Designing a minibinder against a DUF3617 domain-containing protein

The target was a DUF3617 domain-containing protein from a Betaproteobacteria bacterium.

Target sequence: MRKWMLVATAVWPLLAQAAQIEPGSWEFTVDMKAEGLGAFQPKPGPIVNTRCITPEQASNPAKVMSEAGARGECQFSNERDTGSEFSFDVRCKGRVPMEGSGKMRYSATTMDGDISLDGDAQGMRFTTRSHVSAKRLGPCTS

Starting binder sequence: QNHHSYIIFKLIAMALLQAAFLAQIILDIPKKIKKNGGITKEELKEIYEKREKKFMEDLEKLLQ

Predicted structure:
Amino acid sequence: MRKWMLVATAVWPLLAQAAQIEPGSWEFTVDMKAEGLGAFQPKPGPIVNTRCITPEQASNPAKVMSEAGARGECQFSNERDTGSEFSFDVRCKGRVPMEGSGKMRYSATTMDGDISLDGDAQGMRFTTRSHVSAKRLGPCTS
Amino acid sequence: QNHHSYIIFKLIAMALLQAAFLAQIILDIPKKIKKNGGITKEELKEIYEKREKKFMEDLEKLLQ
């Protein structure tokens, strides 16, 4: 009984771990632009927040996915993940139906992407384009 | 293991929350105009501030 199978197994796990995010202090940025509103120019402003992500939080993505899906009564589809790029479609049914797509490029310490949504507020159509990013700043400072 | 999903879906949720904030403002303005025959600068500011307050509360909860 020889060890060649163990060598092949070891290569696969190492490649998978290269795509993991690192716990730590992360800065999140979302910058939305709205289109189709004429002279009205709402300014939600860029959202920039820093949060500590613990190993426990980093290992529990199901809660965040559930919260993302439940917010606005949204359903995700066509998720694709290449190991460095994630893309998806989304459709939200609530009082303001919206649909769109997004694409994000990522590494162990950075994420950067764009999300586009088309909405219909009782016949008033609008589009949002959000640039999203996150980067690890270092260890948590508590 | 797919730990990057946590960050990805957090960002998606933030973008969806921002879009919902915009959507509520878009709904409030024409309702006020229909009801009152117009909208003042003060009424527009009140709509924006009310929705912004709710949005910031929801964002804080999401980021916990």

All structures and outcomes here were predicted by computer, and none was measured in a lab.

The first step was His4Pro, in the binder's N-terminal loop, where the histidine hydrogen-bonded to the target's Asp81, Tyr106 and Ala19 backbone. The variant scored above the starting design and became the running best. Proline gave up those bonds but still lay against target Tyr106, and binder Asn2 gained backbone hydrogen bonding with target Ile21. Proline restricts the backbone, so it may have steadied the loop.

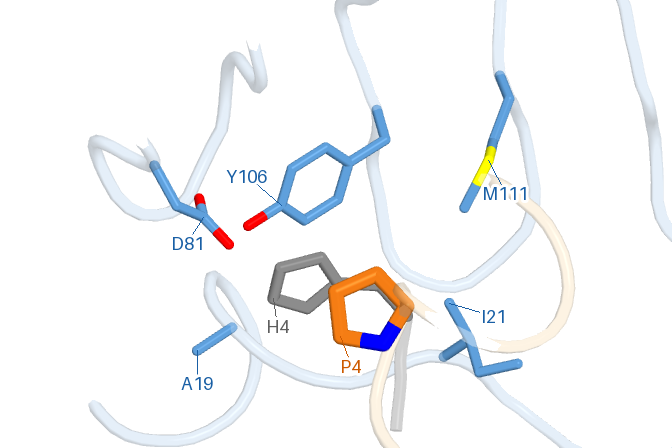
His4Pro near target Ala19, Asp81 and Tyr106, with the old side chain gray, the new one orange and target residues blue. Throughout, dashed lines are the polar contacts of just the one model drawn; the text goes by what most predictions agree on, which may be fewer bonds.

Step two paired Ala13Asn with Ile29Val in the binder's first helix. The alanine touched target Ala68, and the isoleucine touched target Phe40. Together they scored above the running best and were kept. Asn13 stayed against that alanine, Val29 had no steady partner, and binder Tyr48 gained a hydrogen bond to the backbone of target Lys43. A small polar residue may suit the neighboring target loop, but neither substitution can be credited alone.

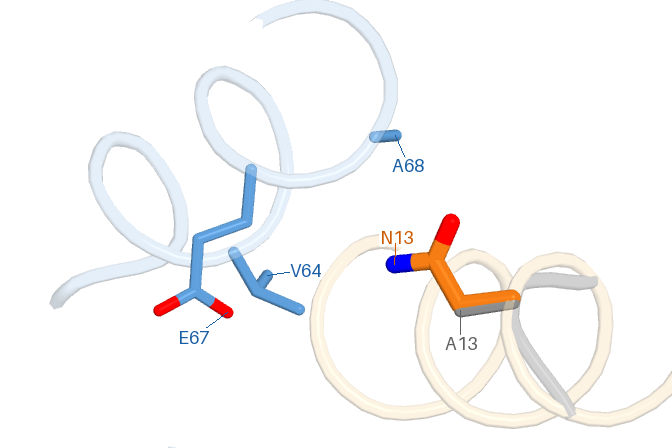
Ala13Asn beside target Val64, Glu67 and Ala68.

Gln18Gly and Ala20Tyr came next, both in the first helix. The glutamine rested on target Met32 and Ile47, while the alanine only grazed target Met98. The score was about level with the running best, so both were dropped. Glycine lost nearly all contact, whereas tyrosine settled against the target's Met98. A loss and a gain may have canceled, or neither mattered much.

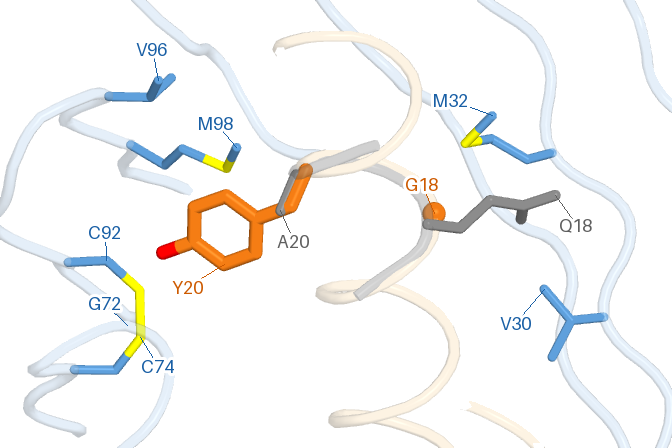
Gln18Gly and Ala20Tyr, with target Val30, Met32, Val96 and Met98.

Step four combined His3Phe with Gln18Lys. The loop histidine touched target Pro61 and shared a backbone hydrogen bond with target Ala58, and the glutamine lay on target Met32 and Ile47. This pair scored below the running best. Lysine kept the glutamine's partners, but phenylalanine moved over to target Asp81 and Phe86, and binder Asn2 left target Ile21. The rearranged loop or a positive charge beside nonpolar residues could have been responsible.

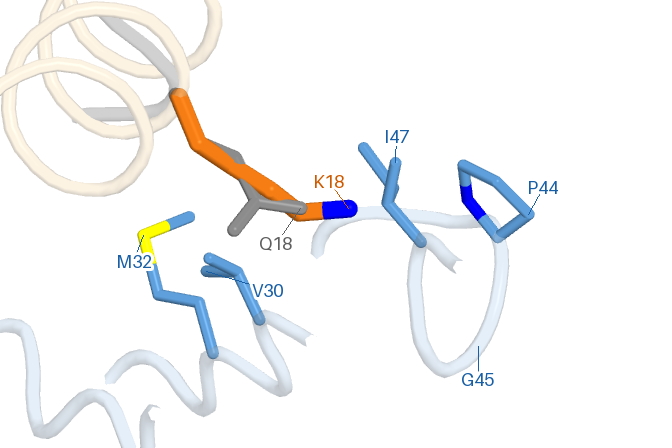
Gln18Lys among target Met32, Pro44, Gly45 and Ile47.

Step five made Gln18Asn, Leu27Val and, in the second helix, Leu44Ile. On the target, the glutamine touched Met32 and Ile47, the first leucine Val96, Ala121 and Gln122, and the second Phe40. The score was essentially unchanged, and nothing was carried forward. Asparagine kept the same neighbors, valine traded target Val96 for Met124, and isoleucine had no lasting contact. These conservative changes apparently fell at forgiving sites.

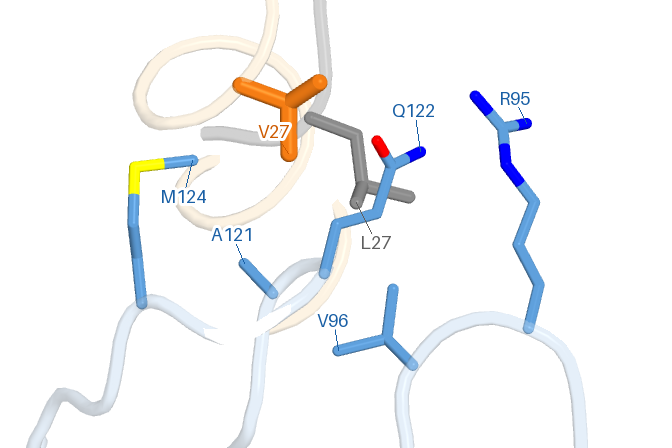
Leu27Val near target Val96, Ala121, Gln122 and Met124.

Gln1Tyr and Pro4Tyr followed in the N-terminal loop, where the glutamine hydrogen-bonded to target Gln20 and the proline touched target Tyr106. The result fell below the running best. Tyr1 found no stable partner, Tyr4 lay on target Ala19 and Tyr106, and binder Asn2 lost its hold on target Ile21. Larger rings may have unsettled the loop, though their separate effects are unknown.

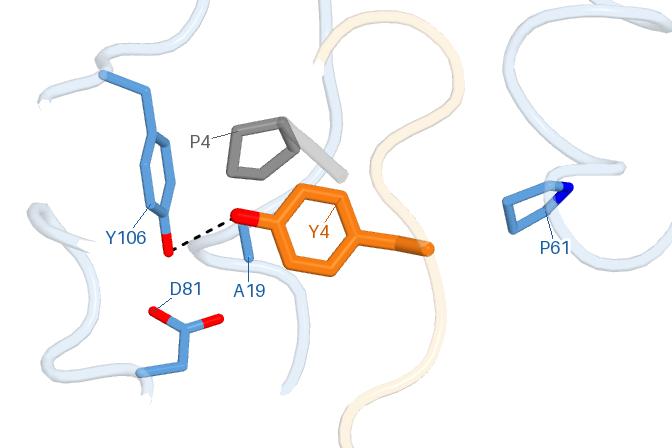
Pro4Tyr near target Ala19, Asp81 and Tyr106, with the old binder overlaid on the new pose.

Step seven tried Pro4His with Asn13Gly, replacing residues that touched target Tyr106 and Ala68, respectively. It scored on a par with the running best, which stayed in place. Histidine reached target Ala19, Ile21, Tyr106 and Met111, while glycine hardly met target Ala68. So proline was not indispensable in this combination, and position 13 could evidently manage without a side chain.

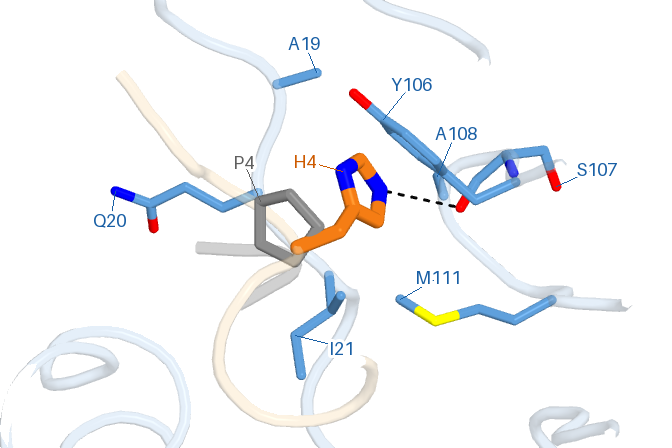
Pro4His with target Ala19, Ile21, Tyr106 and Met111.

Step eight made Leu11Phe and Leu59Phe, one in each helix. Leu11 sat among the target's Phe28, Met104, Met111, Val132, Ser133 and Ala134, and Leu59 touched target Ile47. The variant scored far below the running best. Phe11 retained only target Phe28, Met111 and Ala134, and Phe59 had no steady target contact. A rigid ring probably fitted poorly where leucine had nestled against the target's strands, although the change at 59 may have contributed.

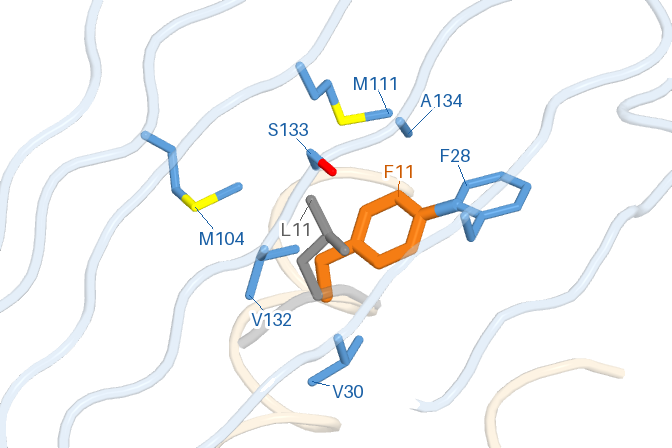
Leu11Phe among target Phe28, Met104, Met111, Val132 and Ala134.

Asn13Val was then tested alone, at the helix position facing target Ala68. It landed far below the running best. Valine touched the same alanine, so the contacts do not explain the drop. Alanine, asparagine and glycine had all been accommodated here, and unlike them valine branches at its beta carbon. That bulk near the backbone may have crowded the target loop or strained the helix.

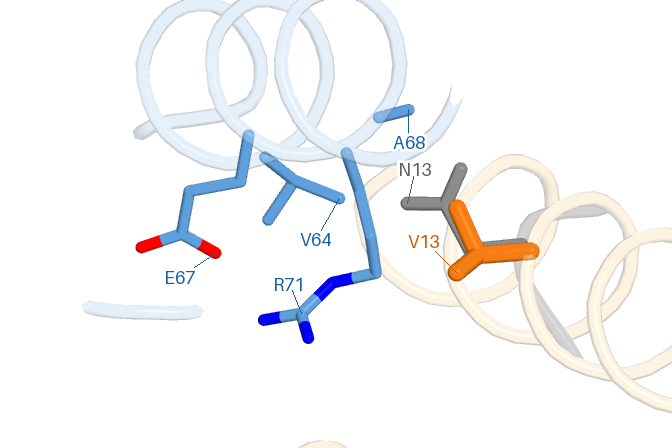
Asn13Val beside target Val64, Glu67, Ala68 and Arg71.

Step ten brought His3Ile, Lys10Val and Glu52Asp. The histidine met target Ala58 and Pro61, the lysine target Phe28 and Val64, and the glutamate target Lys43. The combination scored below the running best. Isoleucine shifted to target Met65 and Phe86, valine kept only target Phe28, and aspartate just brushed target Ile47. As in step four, a hydrophobic residue at position 3 came with a rearranged loop, but the other substitutions also shed contacts.

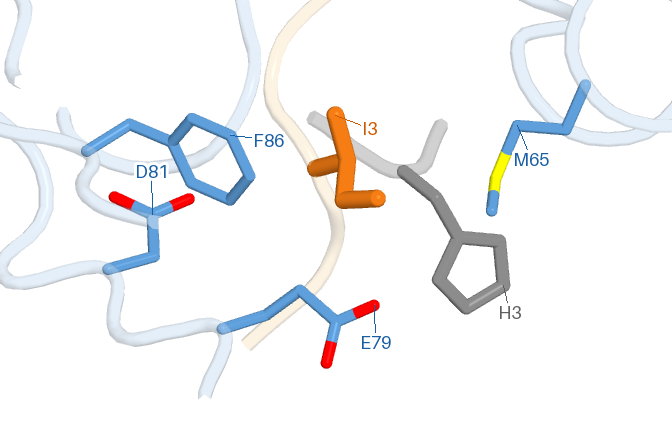
His3Ile near target Met65, Asp81 and Phe86, with the old binder overlaid on the new pose.

Step eleven changed the first helix with Ile7Ala, Ile8Met and Leu22Ile. On the target, Ile7 had touched Ile21, Trp26, Phe28 and Met111; Ile8 had touched Phe86, Met104, Tyr106 and Met111; and Leu22 had touched Met32, Leu37 and Phe126. These scored above the running best, and all were carried forward. Alanine kept target Phe28 and Met111, methionine kept all its predecessor's partners, and Ile22 lay on target Met32, Pro42 and Pro44. Binder Ile12 and Leu16 gained target Phe86 and Phe76, respectively, and binder Gln18 hydrogen-bonded to the backbone of target Gly45. Less bulk at 7 and more flexibility at 8 may have let the helix seat better.

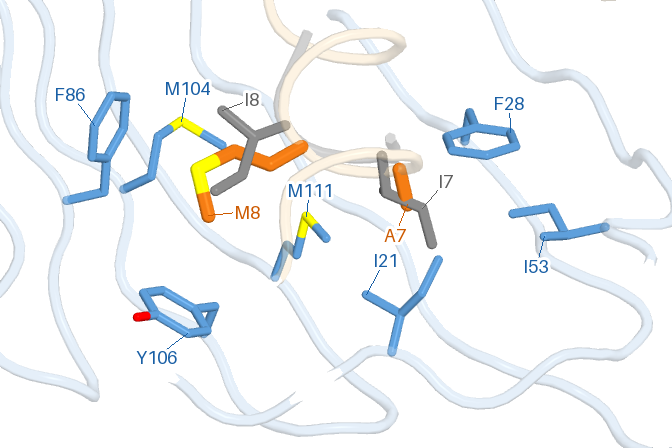
Ile7Ala and Ile8Met against target Phe28, Phe86, Met104, Tyr106 and Met111.

Next were Lys10Ile, Gln18Met and Arg51Glu. The lysine touched target Phe28, the glutamine met target Met32, Pro44, Gly45 and Ile47, and the binder's arginine sat near the like charge of target Arg95. This set scored below the running best. Isoleucine kept target Phe28, methionine lay on target Val30, Met32 and Ile47 without the hydrogen bond, and glutamate found no partner. Removing the repulsion was not enough, perhaps because that bond was lost or because beta branching suited position 10 poorly.

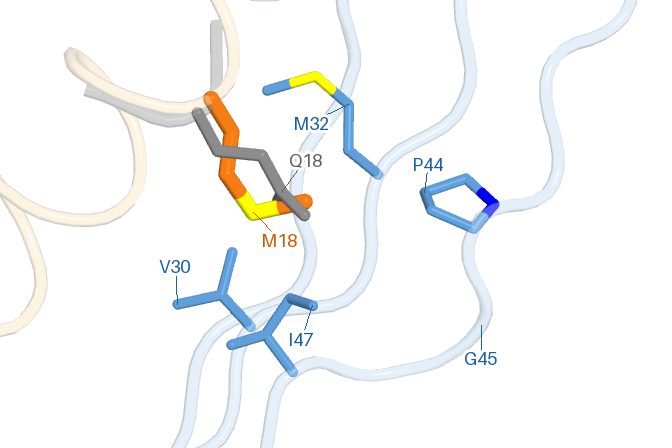
Gln18Met with target Val30, Met32, Gly45 and Ile47.

Step thirteen tried Ile26Val, Tyr48Trp and Leu62Phe. The isoleucine touched target Leu37, Pro42, Met124 and Phe126, the tyrosine skimmed target Pro42, and the leucine had no regular target contact. The score hardly moved, so the running best stood. Valine lost target Pro42, tryptophan covered target Pro42, Lys43 and Pro44, and phenylalanine stayed unengaged. The larger ring at 48 may have offset the smaller residue at 26.

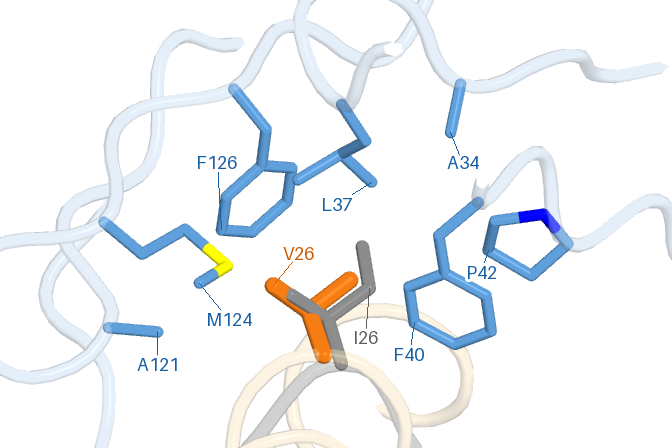
Ile26Val near target Leu37, Pro42, Met124 and Phe126.

Tyr6Leu, Ala7Pro and Gln24Asn made up step fourteen. The tyrosine touched target Gln57, the alanine target Phe28 and Met111, and the glutamine hydrogen-bonded to target Arg95. The variant scored above the running best and replaced it. Leucine and asparagine preserved the contact and the bond, while proline added target Ile21 and Ile53. Proline is often comfortable in a helix's first turn, and it may have filled this nonpolar patch while fixing the helix start, though it was not tested alone.

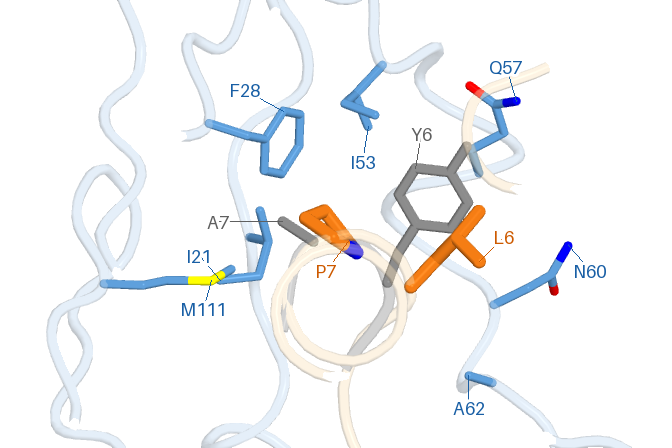
Tyr6Leu and Ala7Pro with target Ile21, Phe28, Ile53, Gln57 and Met111.

Step fifteen paired Gln18Tyr with Pro30Val. The glutamine touched target Met32, Pro44 and Ile47 and bonded to the target's Gly45 backbone, and the proline touched target Phe40 and Met124. They scored about even with the running best and were set aside. Tyrosine kept the bond and added target Val30, while valine lost target Phe40. Position 18 seemed to have room for a ring, with no evident benefit.

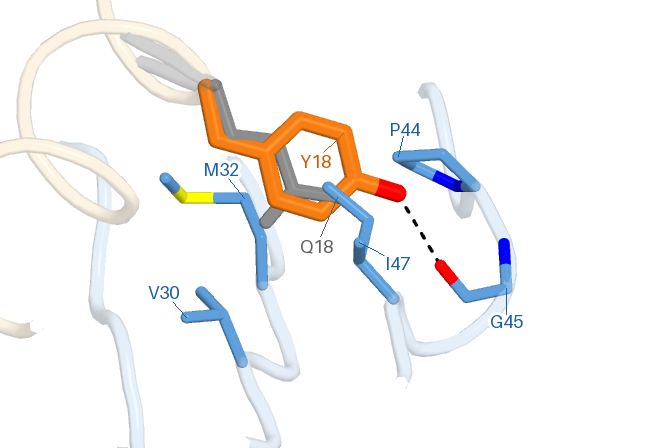
Gln18Tyr among target Val30, Met32, Pro44, Gly45 and Ile47.

Ile22Leu, on its own, restored the original residue where isoleucine touched target Met32, Pro42 and Pro44. It made no real difference to the score and was not kept. Leucine held those contacts and added target Ala34. Either isomer appeared to fit, which suggests that the gain in step eleven owed more to positions 7 and 8.

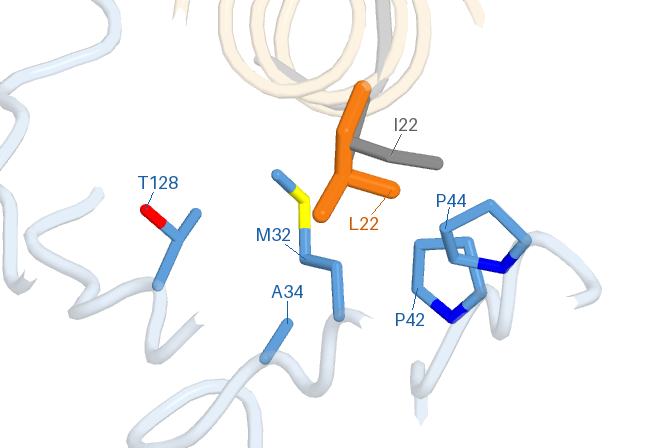
Ile22Leu beside target Met32, Ala34, Pro42 and Pro44.

Step seventeen introduced Pro7Thr, Ala23Val and Ile26Val. On the target, the proline touched Ile21, Phe28, Ile53 and Met111, the alanine Val96, Met98 and Phe126, and the isoleucine Leu37, Pro42 and Phe126. The score dropped far below the running best. Threonine exchanged target Ile53 for Trp26, Val23 lost target Met98, and Val26 kept only target Leu37. Since Ile26Val had been tolerated in another combination, a hydroxyl in the nonpolar patch at 7 or crowding at 23 seems the likelier cause.

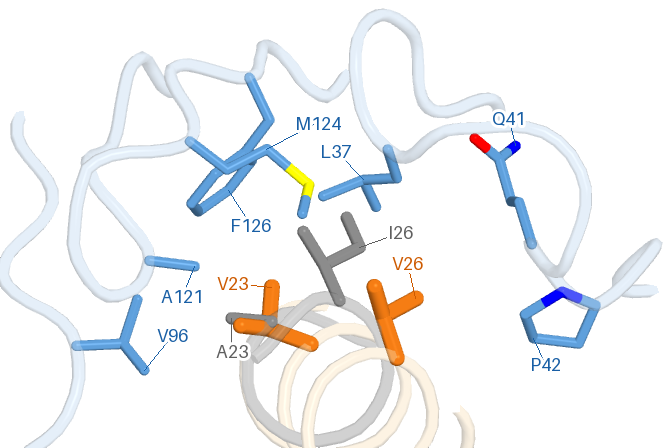
Ala23Val and Ile26Val near target Leu37, Pro42, Val96 and Phe126.

Step eighteen made Leu16Arg and Ala19Lys. The leucine lay against target Cys74, Phe76 and Leu117, and the alanine against target Met98. This design scored far below the running best, and its pose shifted. Arginine kept only target Phe76, while lysine formed a salt bridge with target Glu73 and a hydrogen bond to the backbone of target Lys93. Long charged side chains on this hydrophobic face probably displaced the helix, at a cost the new polar bonds could not repay.

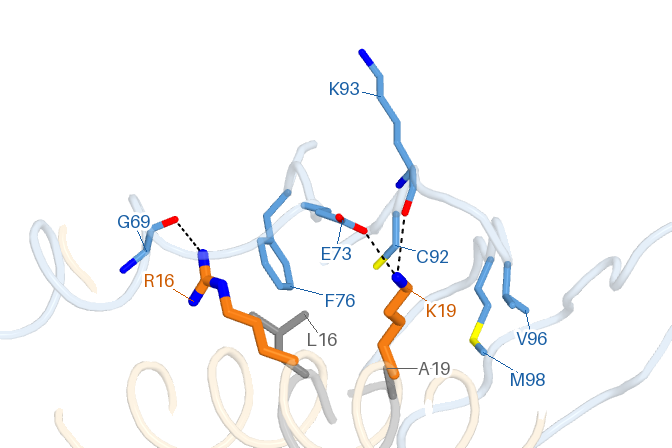
Leu16Arg and Ala19Lys near target Glu73, Phe76, Lys93 and Met98, with the old binder overlaid on the new pose.

The best design overall came from step fourteen and scored far above the start, with a confidently predicted interface. Relative to the start, it carried His4Pro, Tyr6Leu, Ile7Pro, Ile8Met, Ala13Asn, Leu22Ile, Gln24Asn and Ile29Val.

Final binder sequence: QNHPSLPMFKLINMALLQAAFIANIILDVPKKIKKNGGITKEELKEIYEKREKKFMEDLEKLLQ

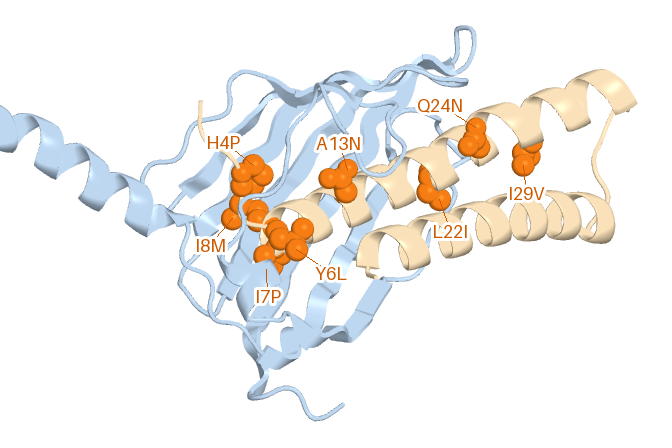
The final complex, with the target pale blue, the binder pale orange and side chains that differ from the start as orange spheres.

For this target, the predictions favored a helix with a closely fitted hydrophobic face. Near its start, that meant a compact proline or alanine at binder position 7, methionine at 8 and leucine at 11, against target Phe28, Met104 and Met111. Binder Ile12 and Leu16 covered target Phe76 and its neighbors. Farther along, the favored designs had alanine at 19 and 23 by target Met98, leucine or isoleucine at 22 by target Met32, and an aliphatic residue at 26 by target Leu37 and Phe126.

Polar residues suited the margins. In the final model, binder Asn13 and Gln18 bonded to the target backbone at Ala70 and Gly45, binder Asn24 and Asp28 engaged target Arg95, and the second helix's Asp58 and Glu60 paired with target Arg71 and Arg51.

The clearest thing to avoid was valine at binder position 13. With less certainty, because they came in combinations, the predictions also disfavored positive charges at 16 and 19, phenylalanine at 11 and 59, threonine at 7 with valine at 23, and hydrophobic replacements for binder His3 or Lys10.